Researcher: The target is an ATP/GTP-binding protein from leotiomyceta.

Target sequence: MAAPEQQPSKPVIPDVLVPLLQRTEADPRPIVVMTCGIAGAGKSTLAKAIAASPHNFTRLSIDNILFSRHGLYGTDYPPSLLATYQDEADSIFHSETKSQLLEKINLVLDRAFYAKADRDEYRSLAEQAGARVVLVFLEASRDVLWRRIQQRKAAGRDADSALEIPEELLDSYLAGFERPVGEGEVVLQVA

Starting minibinder: MSVAEERREAEERLAALQRAHPGFQEILERTGLGNTPINVDATRSYERSLDQLREIFADLDRRE

A model of the two together, with the target as the first chain:
């Protein structure tokens, strides 16, 4: 019996994205990759793969900003400070994005980009700075997301995205997520 | 799209958003997962969507 086919243990950059990550003589603009997807979809894994590639991308992660500055909700700061710390992380991410755009370097903006307003804002910011945007939507069904969340829980957690997420919270994310439509997105189906 | 159709669409978005929002903080507290890193966009998405809807409704009210 042939062994079941195994996916690579580490994600690679999907072939559809590879030509989009290259600055060329025909289009020498800096490239800004914006990741988009619900928790469990693999956005941070993809962003890290892009940053590790020979295309010279710098990764900015909004979740790491909050975690590195303030640690864990409930333990390291009370619920009453959550909104303040989220606003702070958002402001720092925004300021650092603007700063990096002045450097004319390739960026991967590692955040969920759940809201269309945020996607519009960052696309405008990047394009005004002379960059071109690659919006990558990591699309997964609820069952796939739930399975991946549970798999990450069993394998241990890290700061990026492998959180212990109750099923009720995943349902809330799914209900509130503003899926990109007609935004020039590259859709990656996550299994 | 007519004003009436735009209003209906916005009301459906608001209803969907309200059904989805039992409060992220409330969920975390109820489930005992208050000791976890926070996903900034996921927990803020509701407020930004609500602000966008407020602007849409204000525009529709002016056009009616």
């Amino acid at each position: 019996m042939a062994a079941p086919e195994q996916q690579p243990s580490k994600p690679v950059i999907p072939d559809v994205l590879v030509p989009l990550l290259q600055r060329t003589e025909a289009d020498p603009r800096p490239i800004v990759v914006m990741t988009c997807g619900i928790a469990g979809a693999g956005k941070s894994t993809l962003a890290k793969a892009i940053a590790a590639s020979p295309h010279n991308f710098t990764r900015l992660s909004i979740d790491n900003i909050l975690f590195s500055r303030h640690g864990l909700y409930g333990t390291d700061y009370p619920p009453s400070l959550l909104a303040t710390y989220q606003d702070e992380a958002d402001s720092i991410f925004h300021s650092e994005t603007k700063s990096q755009l002045l450097e004319k370097i390739n960026l991967v903006l590692d955040r969920a980009f759940y809201a269309k307003a945020d996607r519009d804002e960052y696309r405008s910011l990047a394009e005004q700075a002379g960059a071109r945007v690659v919006l990558v939507f990591l699309e997964a069904s609820r069952d796939v997301l739930w399975r991946r969340i549970q798999q990450r829980k069993a394998a241990g957690r890290d700061a990026d995205s492998a959180l212990e997420i109750p099923e009720e919270l995943l349902d809330s994310y799914l209900a509130g997520f503003e899926r990109p439509v007609g935004e020039g997105e590259v859709v990656l189906q996550v299994a | 799209m007519s004003v009436a159709e735009e209003r209906r669409e916005a009301e459906e978005r608001l209803a969907a958003l309200q059904r989805a929002h039992p409060g992220f903080q409330e969920i975390l507290e109820r489930t005992g997962l208050g000791n976890t890193p926070i996903n900034v966009d996921a927990t803020r998405s509701y407020e930004r969507s609500l602000d966008q809807l407020r602007e849409i409704f204000a525009d529709l009210d002016r056009r009616e």

Modeller: All structures and binding changes here are predicted by computation, not measured.

Researcher: The first design changes the binder's arginine 48 to lysine and serine 49 to glutamate. Arg48 forms salt bridges with target Asp90 and Asp118, and Ser49 hydrogen-bonds to target Glu178. Does this give the target a stronger partner?

Modeller: No, a weaker one is predicted, with no reliable pose. Lysine may bridge the aspartates less well, or Glu178 may repel the new glutamate, but the effects can't be separated.

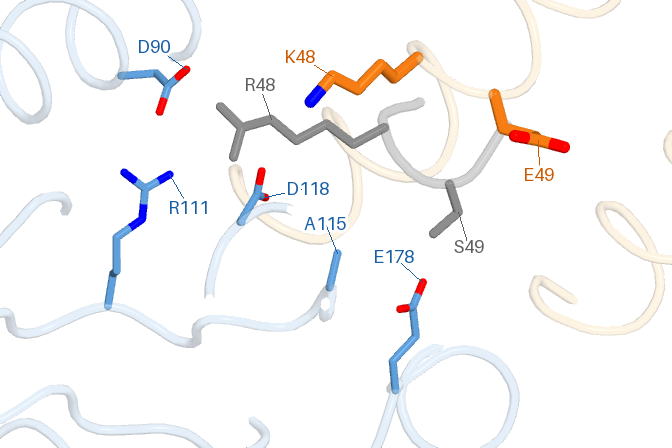
Arginine 48 to lysine and serine 49 to glutamate, with old side chains gray, new ones orange, and target residues, including Asp90, Asp118 and Glu178, blue. The close-ups each come from a single predicted structure, whose polar contacts are dashed; some don't hold up in repeat predictions, and the text doesn't count them.

Researcher: Next are valine 40 to tyrosine and serine 49 to tyrosine, in the binder's second helix. Val40 rests against target Ile62, Leu66 and Gln86. Is this at least as good as the start?

Modeller: No, it is predicted to fall short. Its placement is uncertain, though either bulky ring might crowd a site that holds a small residue.

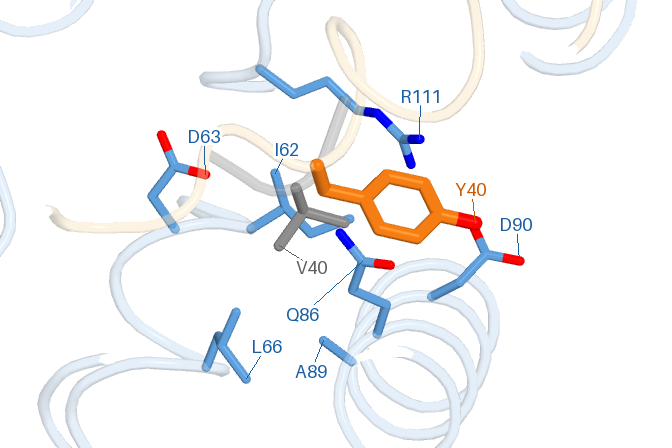
Valine 40 to tyrosine, with target Ile62, Asp63, Leu66 and Gln86.

Researcher: Binder Arg13 pairs with target Glu178, while binder Asp41 pairs with target Arg111 and hydrogen-bonds to the neighbouring backbone. Is binding gained or reduced with arginine 13 to asparagine and aspartate 41 to phenylalanine?

Modeller: Reduced, in the prediction. No dependable structure emerges, but removing a charged partner from each helix is a plausible cost.

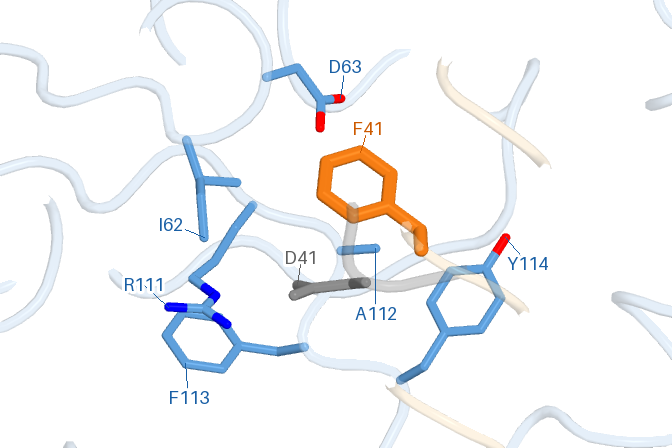
Aspartate 41 to phenylalanine, overlaid on the earlier pose near target Arg111, Ala112 and Phe113.

Researcher: In the binder's loop, Asn35 hydrogen-bonds to target Thr75 and, backbone to backbone, to Tyr73. What is the outcome of asparagine 35 to leucine?

Modeller: No meaningful shift is predicted, so Asn35 stays. The pose is unresolved, but a backbone bond needs no particular side chain, which may explain the tolerance.

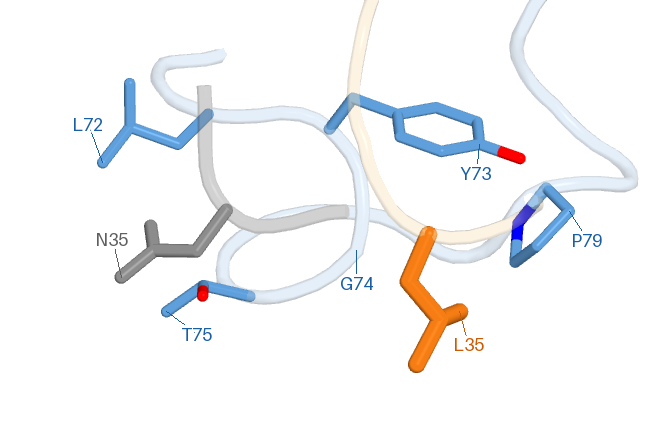
Asparagine 35 to leucine, overlaid on the earlier pose near target Tyr73 and Thr75.

Researcher: Arginine 13 to glutamine removes the binder's charge opposite target Glu178. Suppose I claim it binds better. Do you agree?

Modeller: I disagree; it is predicted to be about equal and isn't kept. Gln13 has no steady contact, but the binder shifts, and its Thr36 and Asn39 gain hydrogen bonds to target Glu164 and Tyr173. These may offset the lost salt bridge.

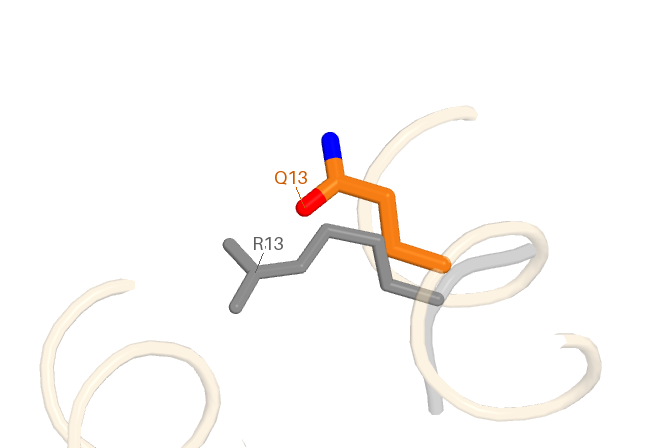
Arginine 13 to glutamine, with the old binder overlaid on the new pose and no target residue near enough to draw.

Researcher: Binder Asn39 only grazes target Asp63, Ala112, Leu163 and Tyr173, while Arg48 holds its aspartate partners. Do asparagine 39 to glutamate and arginine 48 to methionine make a stronger partner?

Modeller: No, the computed binding is weaker, and the geometry is uncertain. Methionine cannot form salt bridges, and glutamate might be unwelcome near target Asp63.

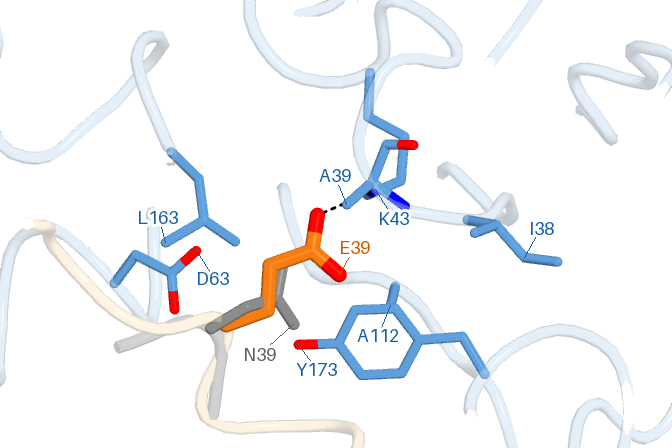
Asparagine 39 to glutamate, with target Asp63, Ala112, Leu163 and Tyr173.

Researcher: Aspartate 41 to glutamate lengthens the binder side chain that meets target Arg111 and the backbone of Ala112 and Phe113. I need something at least as good as the start. Does it clear that bar?

Modeller: Yes, it is predicted to surpass it, and becomes the working design. The pose shifts, Glu41 only brushes target Gln86 and Tyr114, and binder Val40 gains contact with target Ala83. The extra length may favor a different seating, though the contacts don't clearly explain the gain.

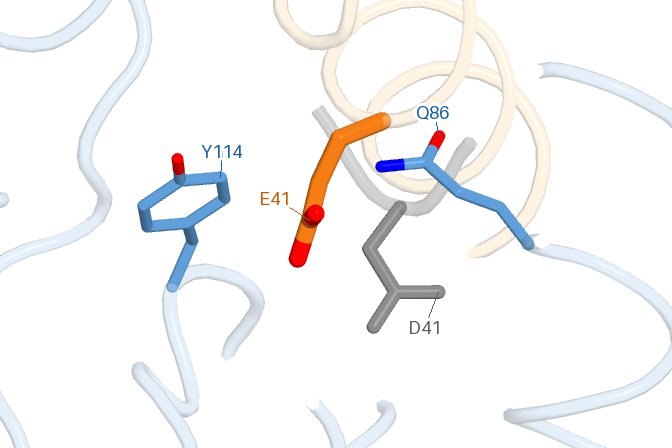
Aspartate 41 to glutamate, with the old binder overlaid on the new pose near target Gln86 and Tyr114.

Researcher: Binder Arg13 now lies against target Lys116 as well as pairing with Glu178. Is binding gained or reduced with arginine 13 to asparagine alone?

Modeller: Greatly reduced, by prediction, with no trustworthy pose. Short, neutral asparagine probably replaces neither contact. Glutamine's tolerance in the starting design may depend on its extra reach or on that design's rearrangement.

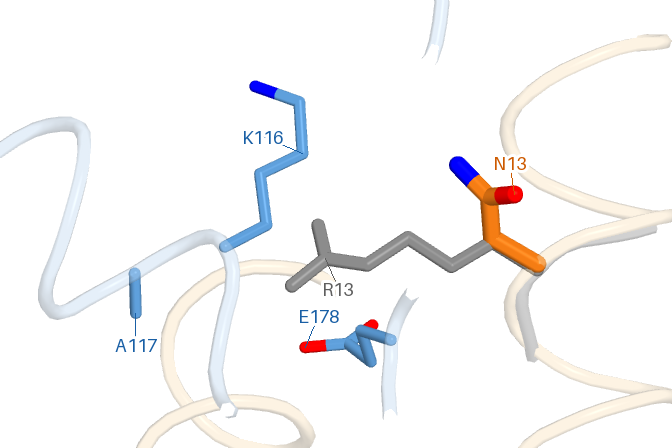
Arginine 13 to asparagine, overlaid on the earlier pose near target Lys116, Ala117 and Glu178.

Researcher: Binder Phe24 touches target Ser172, and binder Gln52 touches target Ala117 and hydrogen-bonds to Asp120. What comes of phenylalanine 24 to tryptophan with glutamine 52 to glutamate?

Modeller: A predicted reduction in binding. Without a settled pose, I can only suggest that tryptophan is too large or that Asp120 repels the glutamate.

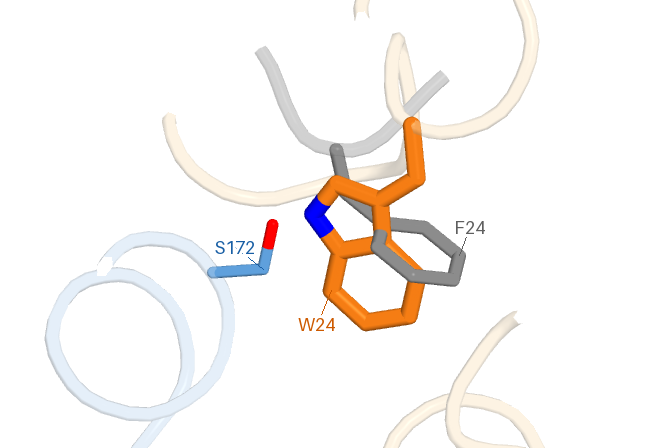
Phenylalanine 24 to tryptophan, overlaid on the earlier pose near target Ser172.

Researcher: Ile38, early in the binder's second helix, sits against target Tyr173. My claim is that isoleucine 38 to glutamate beats the working design. Agree or disagree?

Modeller: Agree; it is predicted to bind far better and is carried forward. Glu38 still touches Tyr173, and binder Asn39 gains a hydrogen bond to that tyrosine. Glutamate may preserve the packing while suiting a more polar arrangement, even though binder Glu41 now lies near the like charge of target Asp90.

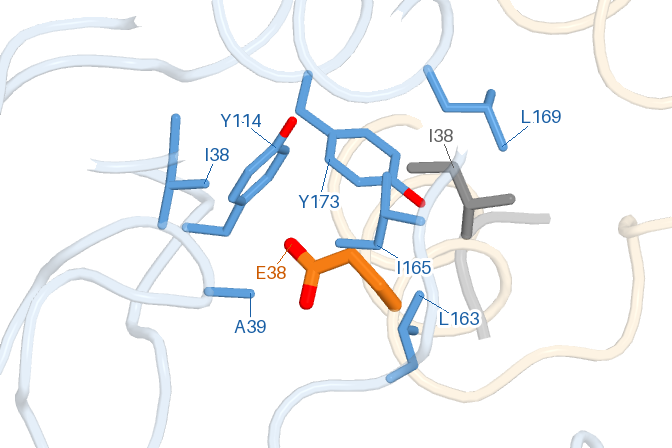
Isoleucine 38 to glutamate, with target Tyr114, Leu163, Leu169 and Tyr173.

Researcher: Binder Ile27 rests on target Glu168 and Leu169, and binder Ala42 on target Tyr114. Do isoleucine 27 to valine and alanine 42 to isoleucine give a stronger partner?

Modeller: Yes, a stronger one is predicted, and both edits stay. Val27 keeps the same neighbours, while Ile42 reaches target Tyr173 as well as Tyr114. Binder Glu41 no longer sits close to target Asp90 and Asp118, although Arg48 loses its bridge to Asp90. Hydrophobic bulk against the tyrosines may help, but neither edit is tested alone.

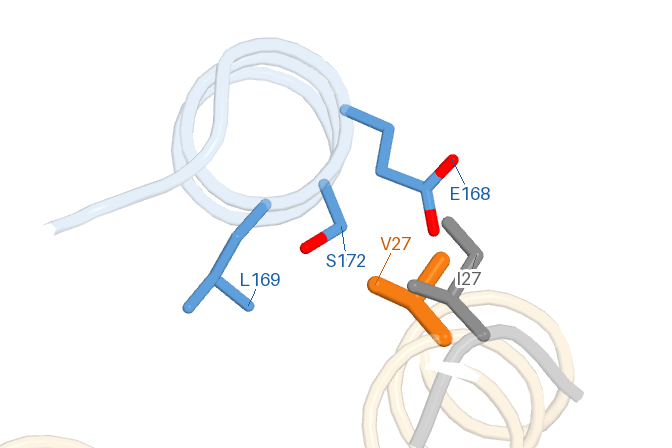
Isoleucine 27 to valine, with target Glu168, Leu169 and Ser172.

Researcher: Now take arginine 13 to tyrosine and valine 27 to lysine, in the binder's first helix. Arg13 meets target Lys116 and Glu178, and Val27 meets target Glu168 and Leu169. Does this at least match the working design?

Modeller: No, it is predicted to fall far short, and cannot be placed reliably. Tyrosine gives up the salt bridge, and lysine may sit poorly against Leu169 despite the nearby acid.

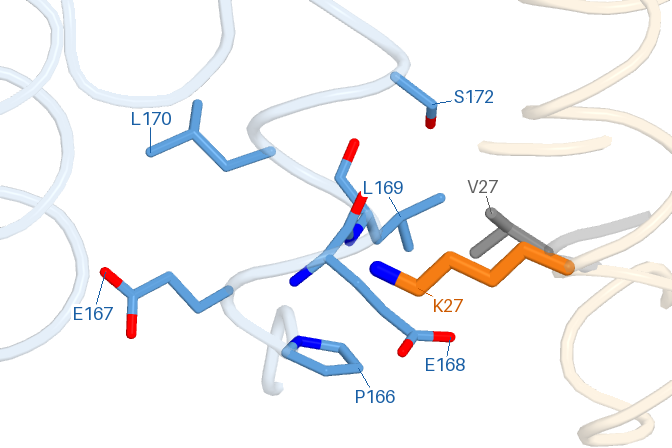
Valine 27 to lysine, overlaid on the earlier pose near target Glu168 and Leu169.

Researcher: Binder Glu41 now pairs with target Arg111 and hydrogen-bonds to the Ala112 backbone, while Arg13 keeps its partners. Is binding gained or reduced with arginine 13 to methionine and glutamate 41 to serine?

Modeller: Reduced, as modelled. Met13 only skims target Lys116 and Glu178, and Ser41 hardly reaches target Gln86. Both salt bridges disappear, which probably accounts for the drop, in unknown shares.

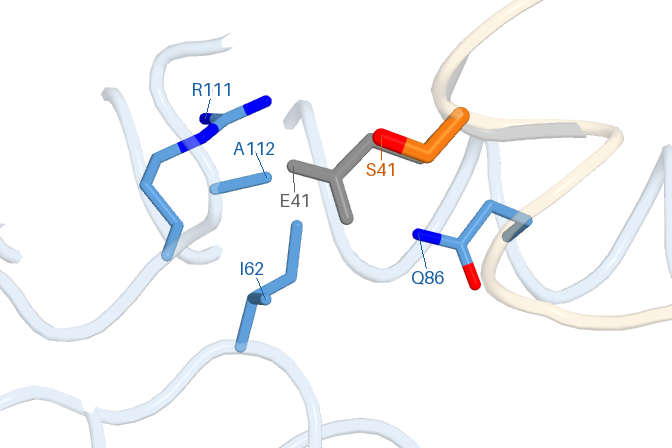
Glutamate 41 to serine, with target Ile62, Gln86, Arg111 and Ala112.

Researcher: Binder Ala20 touches target Ala175, and Thr36 in the binder's loop touches target Tyr73 and Leu163. What is the outcome of alanine 20 to asparagine with threonine 36 to glycine?

Modeller: A predicted improvement, so both join the working design. Asn20 lies against target Ala175 and Gly176 and hydrogen-bonds to the Ala175 backbone. Gly36 makes little contact, and binder Arg48 regains target Asp90, while binder residues 37 to 39 lose some packing. The new bond or a more flexible loop could be responsible.

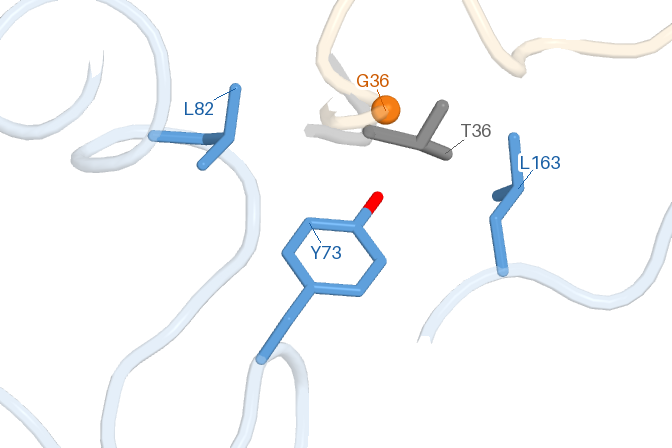
Threonine 36 to glycine, with target Tyr73, Leu82 and Leu163.

Researcher: Binder Gln52 still touches target Ala117 and hydrogen-bonds to Asp120. Say I claim glutamine 52 to phenylalanine makes a better binder. Do you agree?

Modeller: I disagree; it is expected to bind worse. The ring keeps the Ala117 contact but cannot make the hydrogen bond, suggesting that polarity matters here. Binder Leu17 and Phe24 also lose contact with target Glu178 and Ser172, respectively.

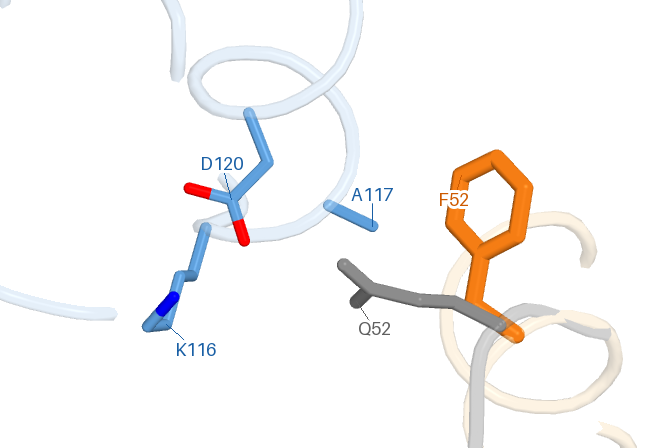
Glutamine 52 to phenylalanine, with target Lys116, Ala117 and Asp120.

Researcher: Binder Asn39 touches target Leu169 and hydrogen-bonds to Tyr173, and binder Arg48 bridges target Asp90 and Asp118. Would asparagine 39 to valine and arginine 48 to valine give a stronger partner?

Modeller: No, a far weaker one is predicted, with no clear pose. Valine's side chain offers neither hydrogen bonds nor charge, so both sites probably suffer.

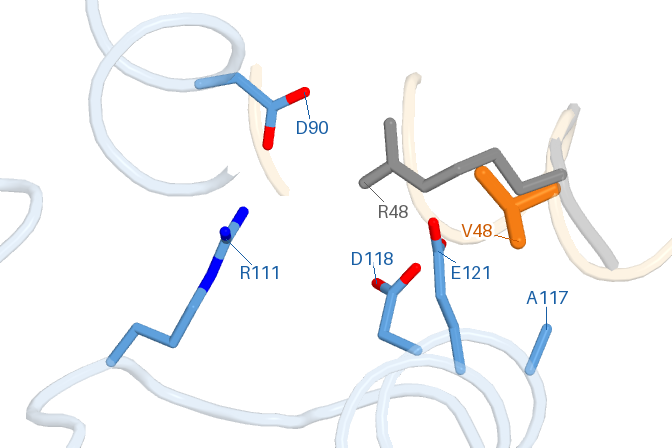
Arginine 48 to valine, overlaid on the earlier pose near target Asp90, Arg111 and Asp118.

Researcher: Leu17, in the binder's first helix, leans on target Glu178. Is leucine 17 to histidine at least as good as the working design?

Modeller: No, its predicted binding falls far short. His17 finds no steady contact, and binder Glu41 comes near the like charge of target Asp63, although binder Ser49 gains a hydrogen bond to Glu178. Leucine may shelter the salt bridge between Glu178 and binder Arg13.

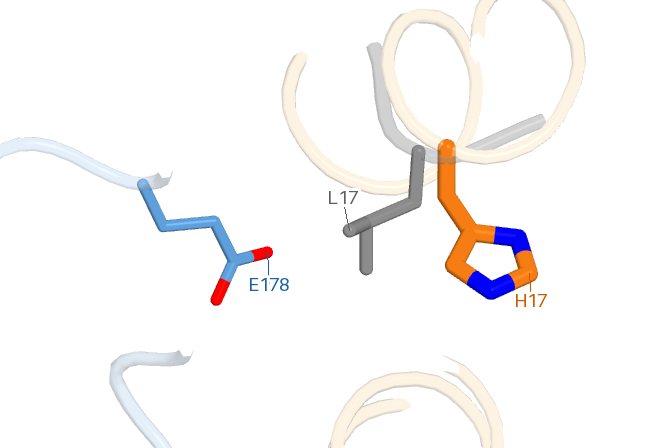
Leucine 17 to histidine, with target Glu178.

Researcher: Binder Ile42 contacts target Tyr114 and Tyr173, and binder Arg44 pairs with target Asp87. Is binding gained or reduced with isoleucine 42 to valine and arginine 44 to phenylalanine?

Modeller: Sharply reduced in the prediction, with the arrangement left uncertain. Phenylalanine cannot supply the charge, and valine may reach the tyrosines less well; either could contribute.

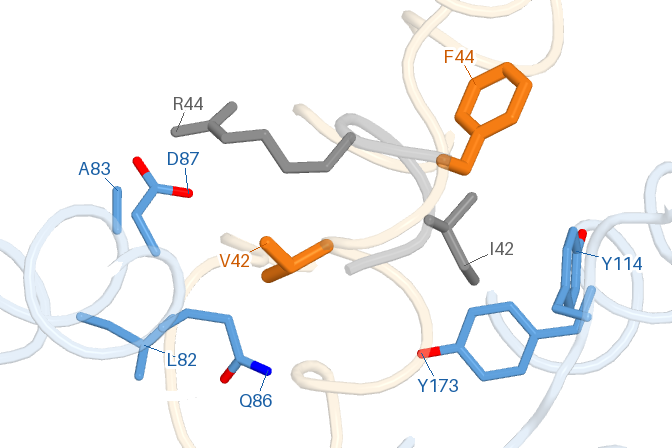
Isoleucine 42 to valine and arginine 44 to phenylalanine, overlaid on the earlier pose near target Asp87, Tyr114 and Tyr173.

Researcher: Which design is best overall?

Modeller: The one combining alanine 20 to asparagine, isoleucine 27 to valine, threonine 36 to glycine, isoleucine 38 to glutamate, aspartate 41 to glutamate and alanine 42 to isoleucine. It is predicted to bind far better than the start, with a confidently modelled interface.

Final sequence: MSVAEERREAEERLAALQRNHPGFQEVLERTGLGNGPENVEITRSYERSLDQLREIFADLDRRE

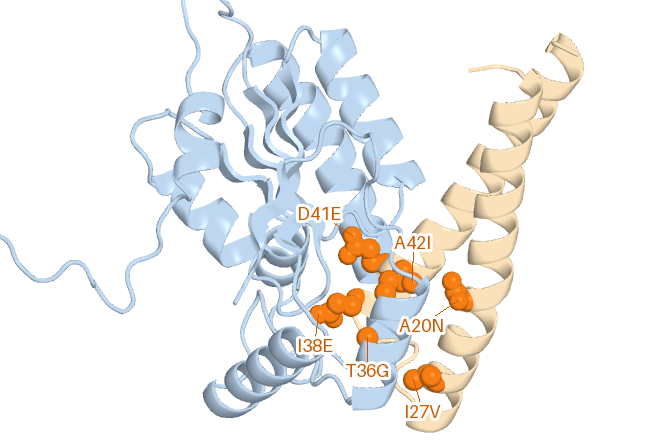
The whole final complex, with the target pale blue, the binder pale orange and side chains that differ from the start as orange spheres.

Researcher: What does this target want from a binder?

Modeller: The predictions favor matched charges along both helices. Binder Arg13, Arg30 and Arg44 pair with target Glu178, Glu168 and Asp87, respectively, and binder Arg48 with target Asp90 and Asp118. Opposite target Arg111, they prefer glutamate to aspartate at binder position 41.

They also favor nonpolar packing: binder Leu17 on target Glu178, Phe24 and Val27 around target Leu169, Val40 against target Leu82 and Ala83, and Ile42 against target Tyr114 and Tyr173. Position 38 does better with glutamate than isoleucine. Amide side chains suit binder positions 20, 39 and 52, bonding to the target's Ala175 backbone, Tyr173 and Asp120. The gains at 20, 27, 36 and 42 come from paired edits, so their individual value is uncertain.

In the settings tried, the predictions disfavor asparagine at 13, histidine at 17 and phenylalanine at 52. Paired edits also suggest, less firmly, avoiding larger rings at 24 and 40 and the loss of the charges at 41, 44 and 48.